# Shaping a nanobody against a bacterial EthD domain protein

The target is a bacterial EthD domain-containing protein. Its site consists mainly of helices bearing both hydrophobic and charged side chains, with some loop and strand residues. The binder is a 119-residue nanobody.

Target sequence: MIKLTFCLRRLPHLTREEFQTYWRETHAPLVAKHAEVLGILRYVQNHTAYDEMNAGMQASRGGPPSYDGVAELWFESEEAMAANTSEAAAKAGRELLEDEKKFIDLANSPLWFGDEFEVVK

Starting nanobody: ELQLVESGGGLVQAGGSLTVSCAASGFTLFIPIMGWSRQAPGKERELVAAIIDDDDTNYADTVKGRFTISRDNAKNTLYLQMNSLKPEDTAMYYCAKLWWPLTSSLGYWGQGTQVTVSG

All structures are computer models, and every effect on binding is predicted from them rather than measured. Numbering runs sequentially along each chain, without an antibody scheme. Each round mutates the best design so far, called the incumbent.

## Where CDR3 and CDR1 meet the target

Q: Round 1 makes W99V in CDR3, removing a tryptophan that rests against target L38, F75 and M81. What follows?

A: A predicted gain, and V99 is kept. Valine only grazes target M81, N84 and T85, while neighbouring binder W100 takes over the F75 contact and loses its hydrogen bond to target E100. The smaller residue may give W100 room to settle.

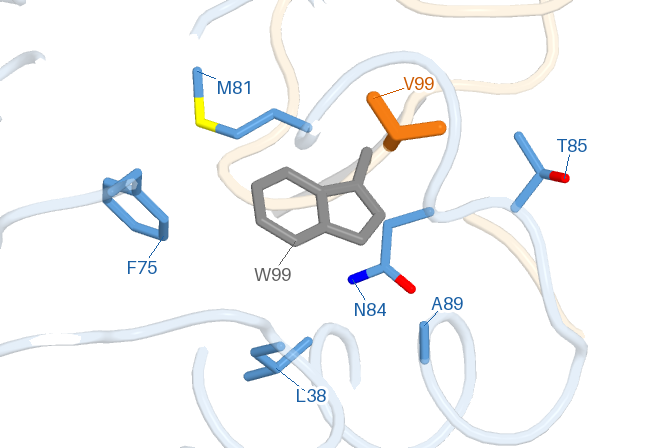
W99V near target L38, F75 and M81, with the old side chain gray, the new one orange and target residues blue. In every panel, a dashed line is a polar contact in that particular model; the text counts only contacts that most of the models share.

Q: In CDR1, P32 makes a backbone hydrogen bond to target R94. How does P32Y fare in round 2?

A: It is predicted to boost binding and joins the incumbent. Tyrosine keeps that bond, lies against target E87 and A90, and hydrogen-bonds to the E87 backbone. These additions probably outweigh a lost bond between binder K97 and target T85.

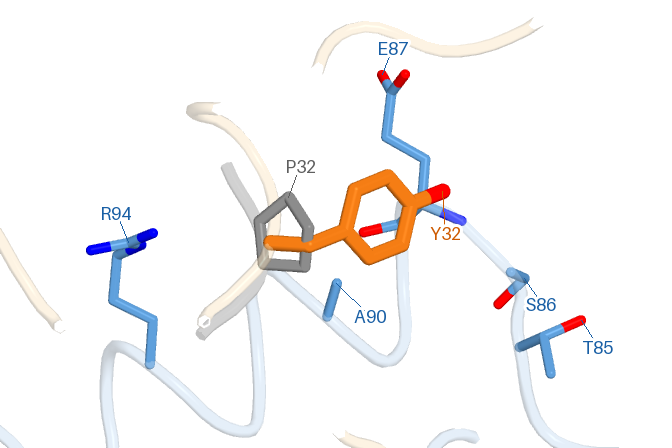
P32Y beside target E87, A90 and R94.

Q: Round 3 pairs F30S with T103S. Binder F30 bonds to target R94 through its backbone, and T103 has no lasting target contact. What is the effect?

A: The pair is predicted to be tolerated, and the incumbent stays. S30 preserves the bond, which needs no particular side chain, and S103 likewise finds no steady partner.

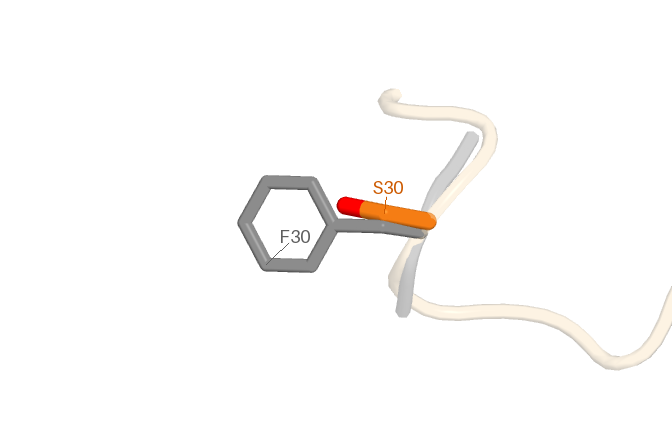
F30S, with no target residue near enough to draw.

Q: Round 4 tests F30S alone, at that same backbone contact with target R94. Does the answer change?

A: Predicted binding is again about level, so F30 remains. The bond survives, suggesting that the phenyl ring adds little.

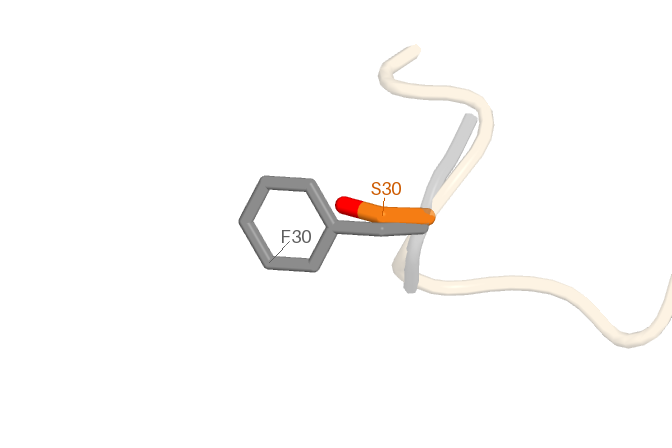
F30S alone, with no target residue within drawing range.

Q: Round 5 combines K97L and L106F in CDR3. K97 brushes target T85, and L106 sits against target M81 and A82. What happens?

A: The design is more likely to bind, by the model, and both mutations are carried forward. Binder L97 still only brushes T85, while F106 extends the old contacts to target E78. The broader ring or the removal of a charge could be responsible, but neither is tested alone.

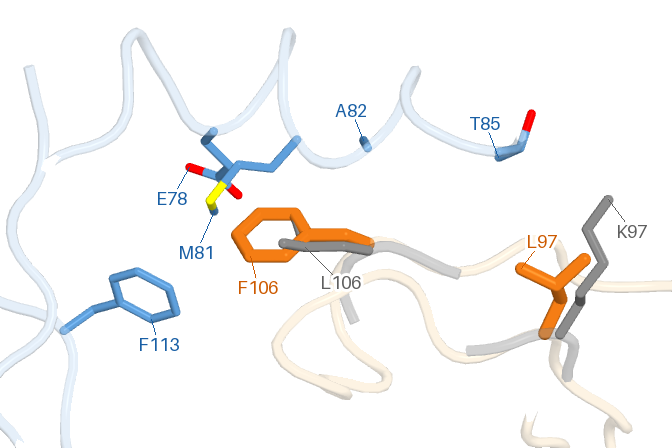
K97L and L106F with target E78, M81, A82 and T85.

## Around the target loop at T85

Q: Binder Y32 now lies along target T85, S86, E87 and A90, hydrogen-bonding to the T85 backbone and to R94. Binder D55 has no stable contact. What do Y32P and D55T do in round 6?

A: They bring a large predicted loss and are dropped. Proline merely skims A90 and R94, binder F30 loses its bond to R94, and T55 stays unengaged. The missing tyrosine is the likelier cause, though this round cannot separate the two.

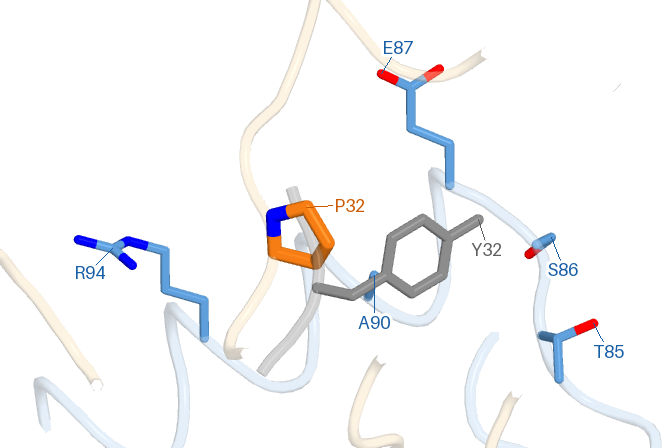
Y32P beside target T85, S86, E87 and A90.

Q: Round 7 tries F106R, replacing the ring that meets target E78, M81 and A82. How does arginine compare?

A: The prediction hardly moves, and F106 stays. Arginine keeps only a light touch on A82, while binder W100 adds target I40 and L73. Either the ring's contacts matter little or the new ones compensate.

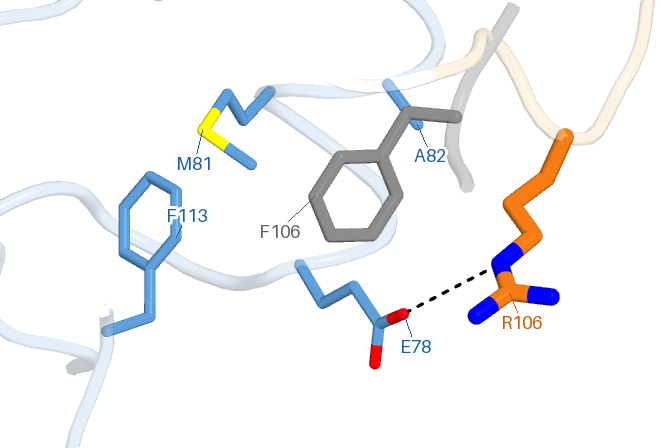
F106R near target E78, M81 and A82.

Q: Round 8 makes Y32L, where tyrosine covers target T85 through E87 and A90. What comes of using leucine?

A: It is predicted to diminish binding sharply, so Y32 stays. Leucine scarcely reaches A90 and R94. Hydrophobicity alone seems insufficient without tyrosine's flat ring and hydrogen-bonding hydroxyl.

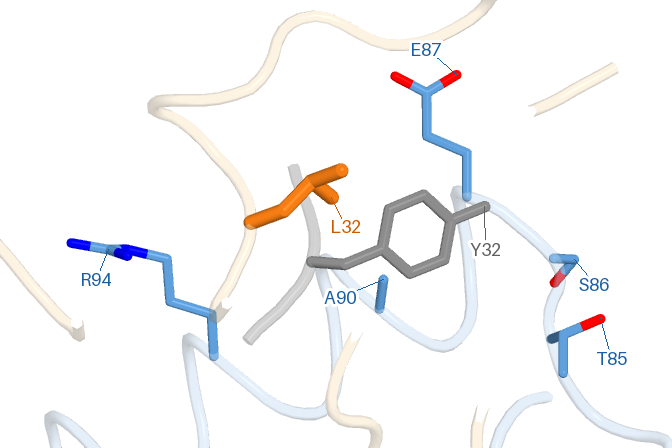
Y32L with target T85, E87, A90 and R94.

Q: Binder V99 lightly touches target M81, A82, N84 and T85. What does V99W do in round 9?

A: It is expected to hurt badly and is discarded. Tryptophan presses against N84 and T85 and bonds to the N84 backbone, but binder W100 loses target L38 and F75 in exchange for L73, L97 and E100. As round 1 suggests, bulk here may keep W100 from its preferred seat.

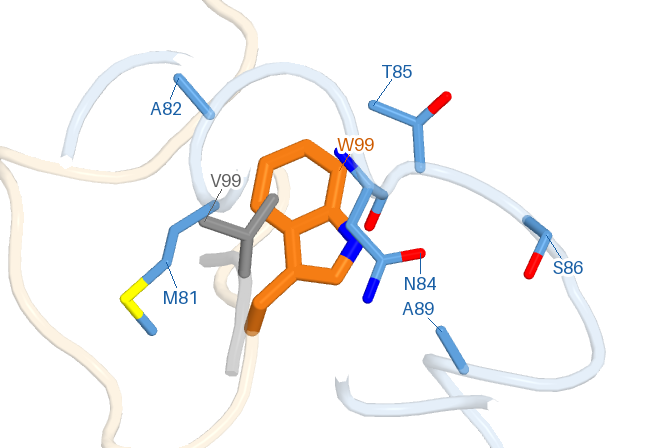
V99W beside target M81, N84 and T85.

Q: Round 10 introduces F30W, enlarging a residue whose backbone bonds to target R94. Does size matter here?

A: The mutation is predicted to be neutral and is not adopted. Tryptophan keeps the same bond, as serine does, consistent with a side chain that takes little part in the interface.

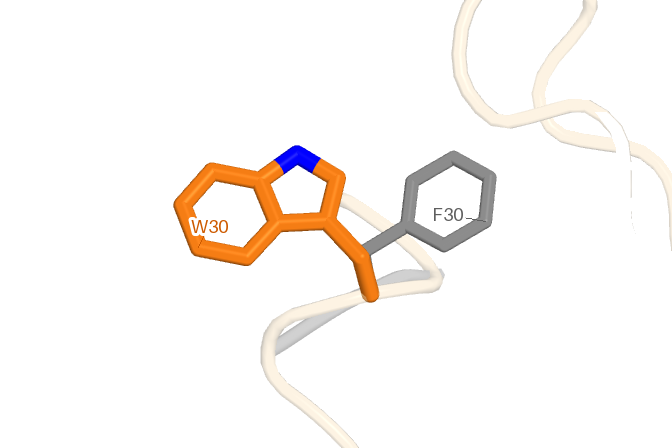
F30W, with no target residue close enough to show.

## The CDR3 tip and the hydrophobic patch

Q: Binder P101 nestles against target strand residues L4 and F113. How does P101F fare in round 11?

A: The design is less likely to bind, by the model, so proline stays. Phenylalanine adds target F75 and L111, but binder W100 loses F75 and binder L102 leaves target L97. The ring may compete with W100, or the loop may need proline's rigidity.

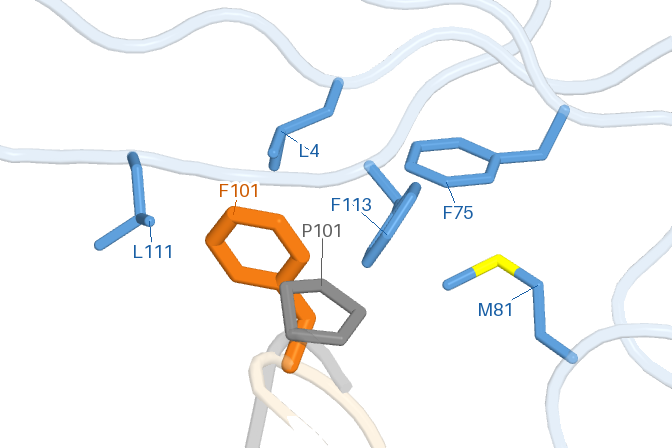
P101F among target L4, F75, L111 and F113.

Q: Binder W100 contacts target L38, F75, G93 and L96. What is the result of W100S in round 12?

A: It is predicted to be severely damaging and is rejected. Serine only grazes target G93 and L97, and the nanobody shifts position. A small polar group probably cannot cover this hydrophobic surface.

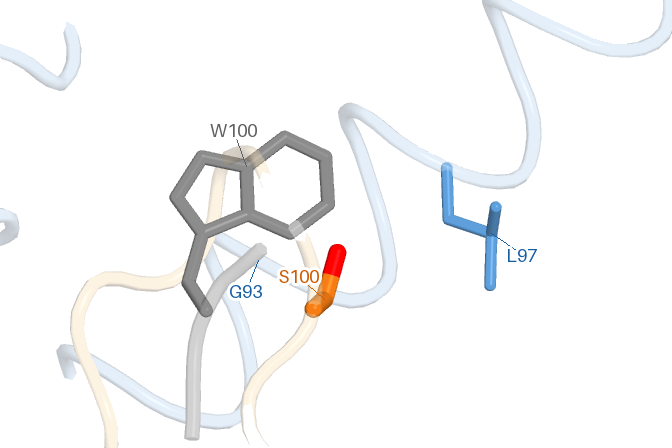
W100S near target G93 and L97, with the old binder overlaid on the new pose.

Q: Round 13 makes W100Q at the same patch around target L38 and F75. What about a longer polar side chain?

A: Another large predicted loss leaves W100 in place. Glutamine makes only faint contact with target G93 and R94, and binder F106 loses target E78 and A82. Length apparently cannot replace a broad aromatic face.

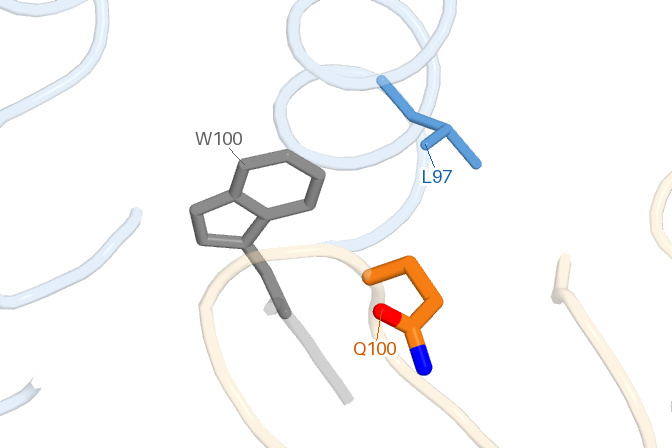
W100Q near target L97, with the old binder overlaid on the new pose.

## CDR1 and CDR3 along the target's loop and helices

Q: Round 14 combines F30E and I31Q. Both old residues bond to target R94 through their backbones, and I31 also leans on target E87 and K91. How do polar replacements fare?

A: They are predicted to be tolerated, without displacing the incumbent. E30 keeps its bond, while Q31 retains only the E87 contact. Isoleucine's other contacts appear dispensable in this pairing.

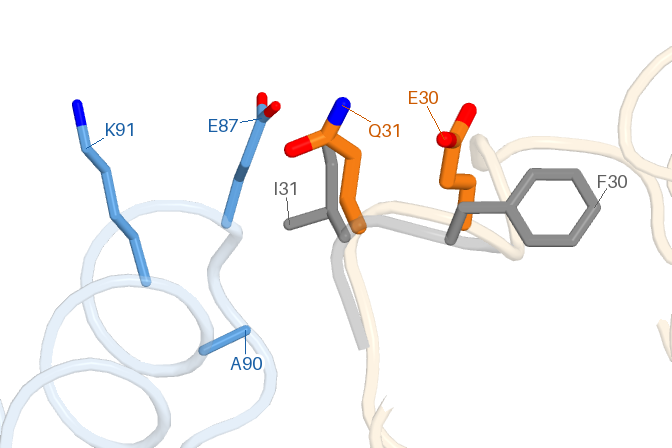
F30E and I31Q with target E87, A90 and K91.

Q: Round 15 makes Y32P alone, removing the ring that spans target T85, S86, E87 and A90. What happens without D55T?

A: The design is far less likely to bind, by the model, and is set aside. Proline just brushes target R94, and binder F30 and I31 lose contacts of their own. New contacts elsewhere evidently fail to compensate, and Y32P alone could account for round 6.

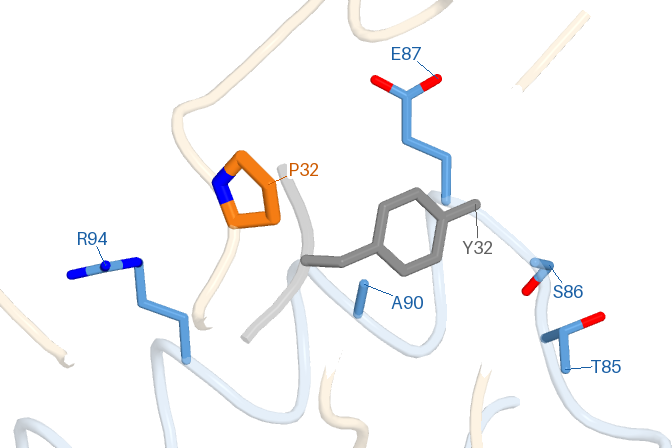
Y32P alone, beside target T85, E87, A90 and R94.

Q: Binder L97 makes glancing contact with target T85. What does L97Y bring in round 16?

A: A predicted loss, so leucine stays. Tyrosine sits more fully against T85, and binder W100 adds target I40 and L73. The contacts do not explain this result.

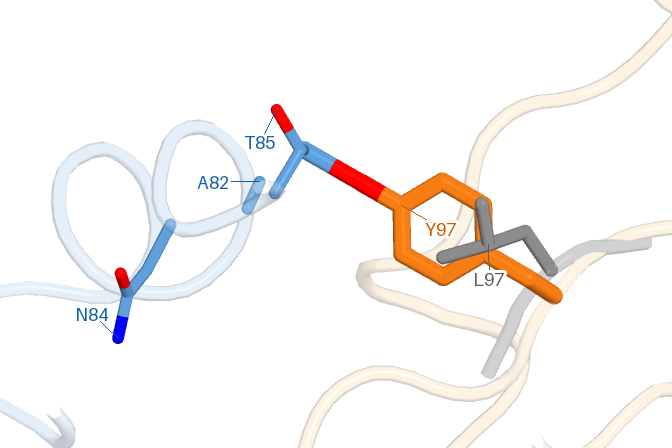
L97Y near target A82, N84 and T85.

Q: Round 17 pairs V99L with W100L. V99 skims target M81, A82, N84 and T85, while W100 meets target L38, F75, G93 and L96. How do two leucines compare?

A: They are predicted to diminish binding greatly, and neither is kept. L99 rests on A82, L100 hardly reaches L38, and binder P101 and F106 also lose contacts. Losing the indole is a plausible cause, though L99 may contribute.

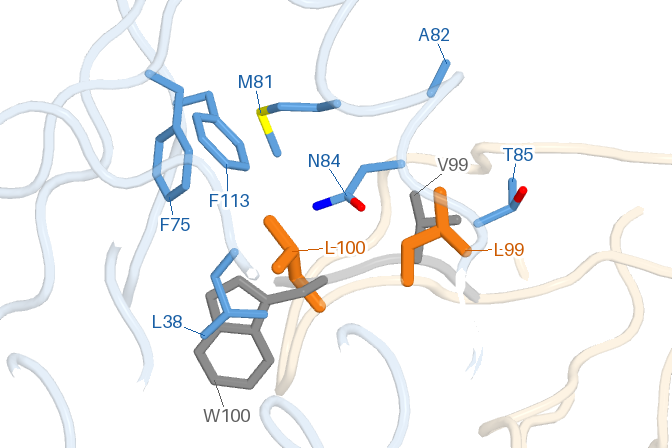
V99L and W100L with target L38, F75, M81 and A82.

## CDR2 and the charged helix face

Q: Binder D56 forms a salt bridge with target K101 but lies near the negative target E98. What does reversing its charge with D56R do in round 18?

A: It is expected to hurt, and D56 remains. Arginine pairs with E98 but approaches the positive target R94 and K101, while binder D53 nears E98. The added repulsion probably outweighs the new bridge.

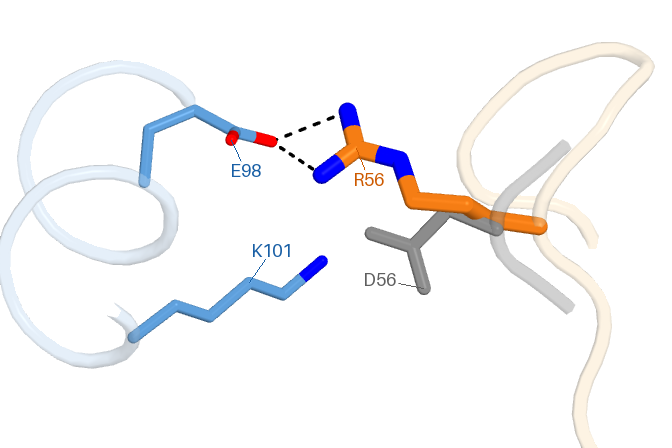
D56R beside target E98 and K101.

Q: Round 19 combines I33W and D56H. In CDR1, I33 lightly touches target R94 and L97, while D56 pairs with target K101. What is the outcome?

A: The pair is predicted to be highly damaging, and the incumbent stands. W33 lies against target G93, R94 and L97, but binder I52 and L102 both lose that leucine, and H56 forms no salt bridge. Crowding, the lost charge or both may be responsible.

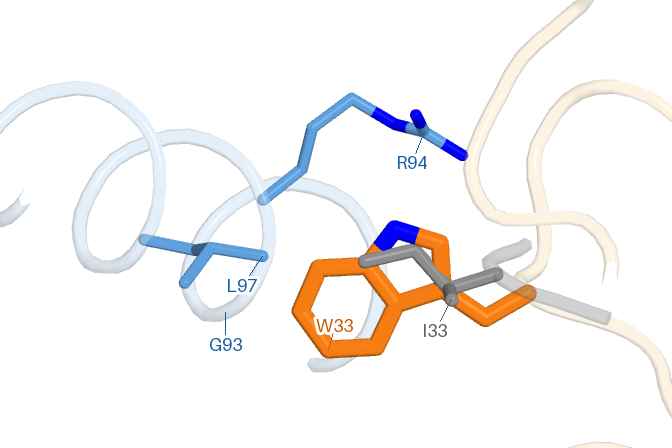
I33W with target G93, R94 and L97.

## The whole interface

The best design is the incumbent from round 5, carrying P32Y, K97L, W99V and L106F. By the model, it is far more likely to bind than the start, and its interface is predicted with confidence.

Final nanobody: ELQLVESGGGLVQAGGSLTVSCAASGFTLFIYIMGWSRQAPGKERELVAAIIDDDDTNYADTVKGRFTISRDNAKNTLYLQMNSLKPEDTAMYYCALLVWPLTSSFGYWGQGTQVTVSG

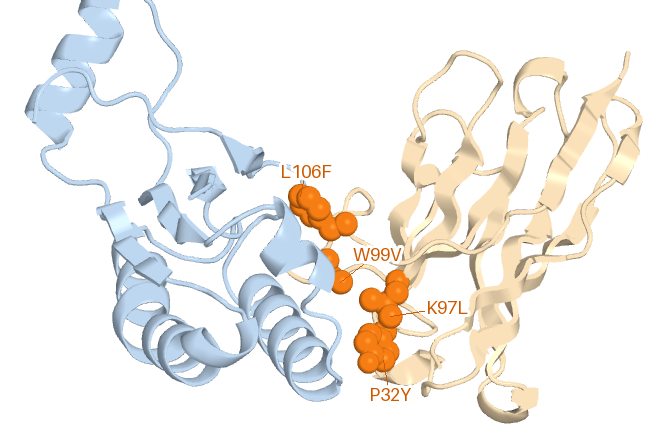
The final complex, with the target pale blue, the binder pale orange and side chains that differ from the start as orange spheres.

The predictions favor two aromatic anchors on the binder. Y32 lies along target T85 through E87 and hydrogen-bonds to the backbone there, while W100 covers the hydrophobic patch of target L38, F75, G93 and L96. In support, they favor a small valine at binder position 99, proline at 101, leucine over tyrosine at 97, and a negative charge at 56 facing target K101.

Binder position 30 works through its backbone and accepts varied side chains, and positions 31, 103 and 106 tolerate the replacements tried. The predictions argue against removing either anchor, placing bulky rings beside W100, or bringing positive charge to position 56. Extra contacts are a poor guide here, because a larger side chain can gain them at its neighbours' expense.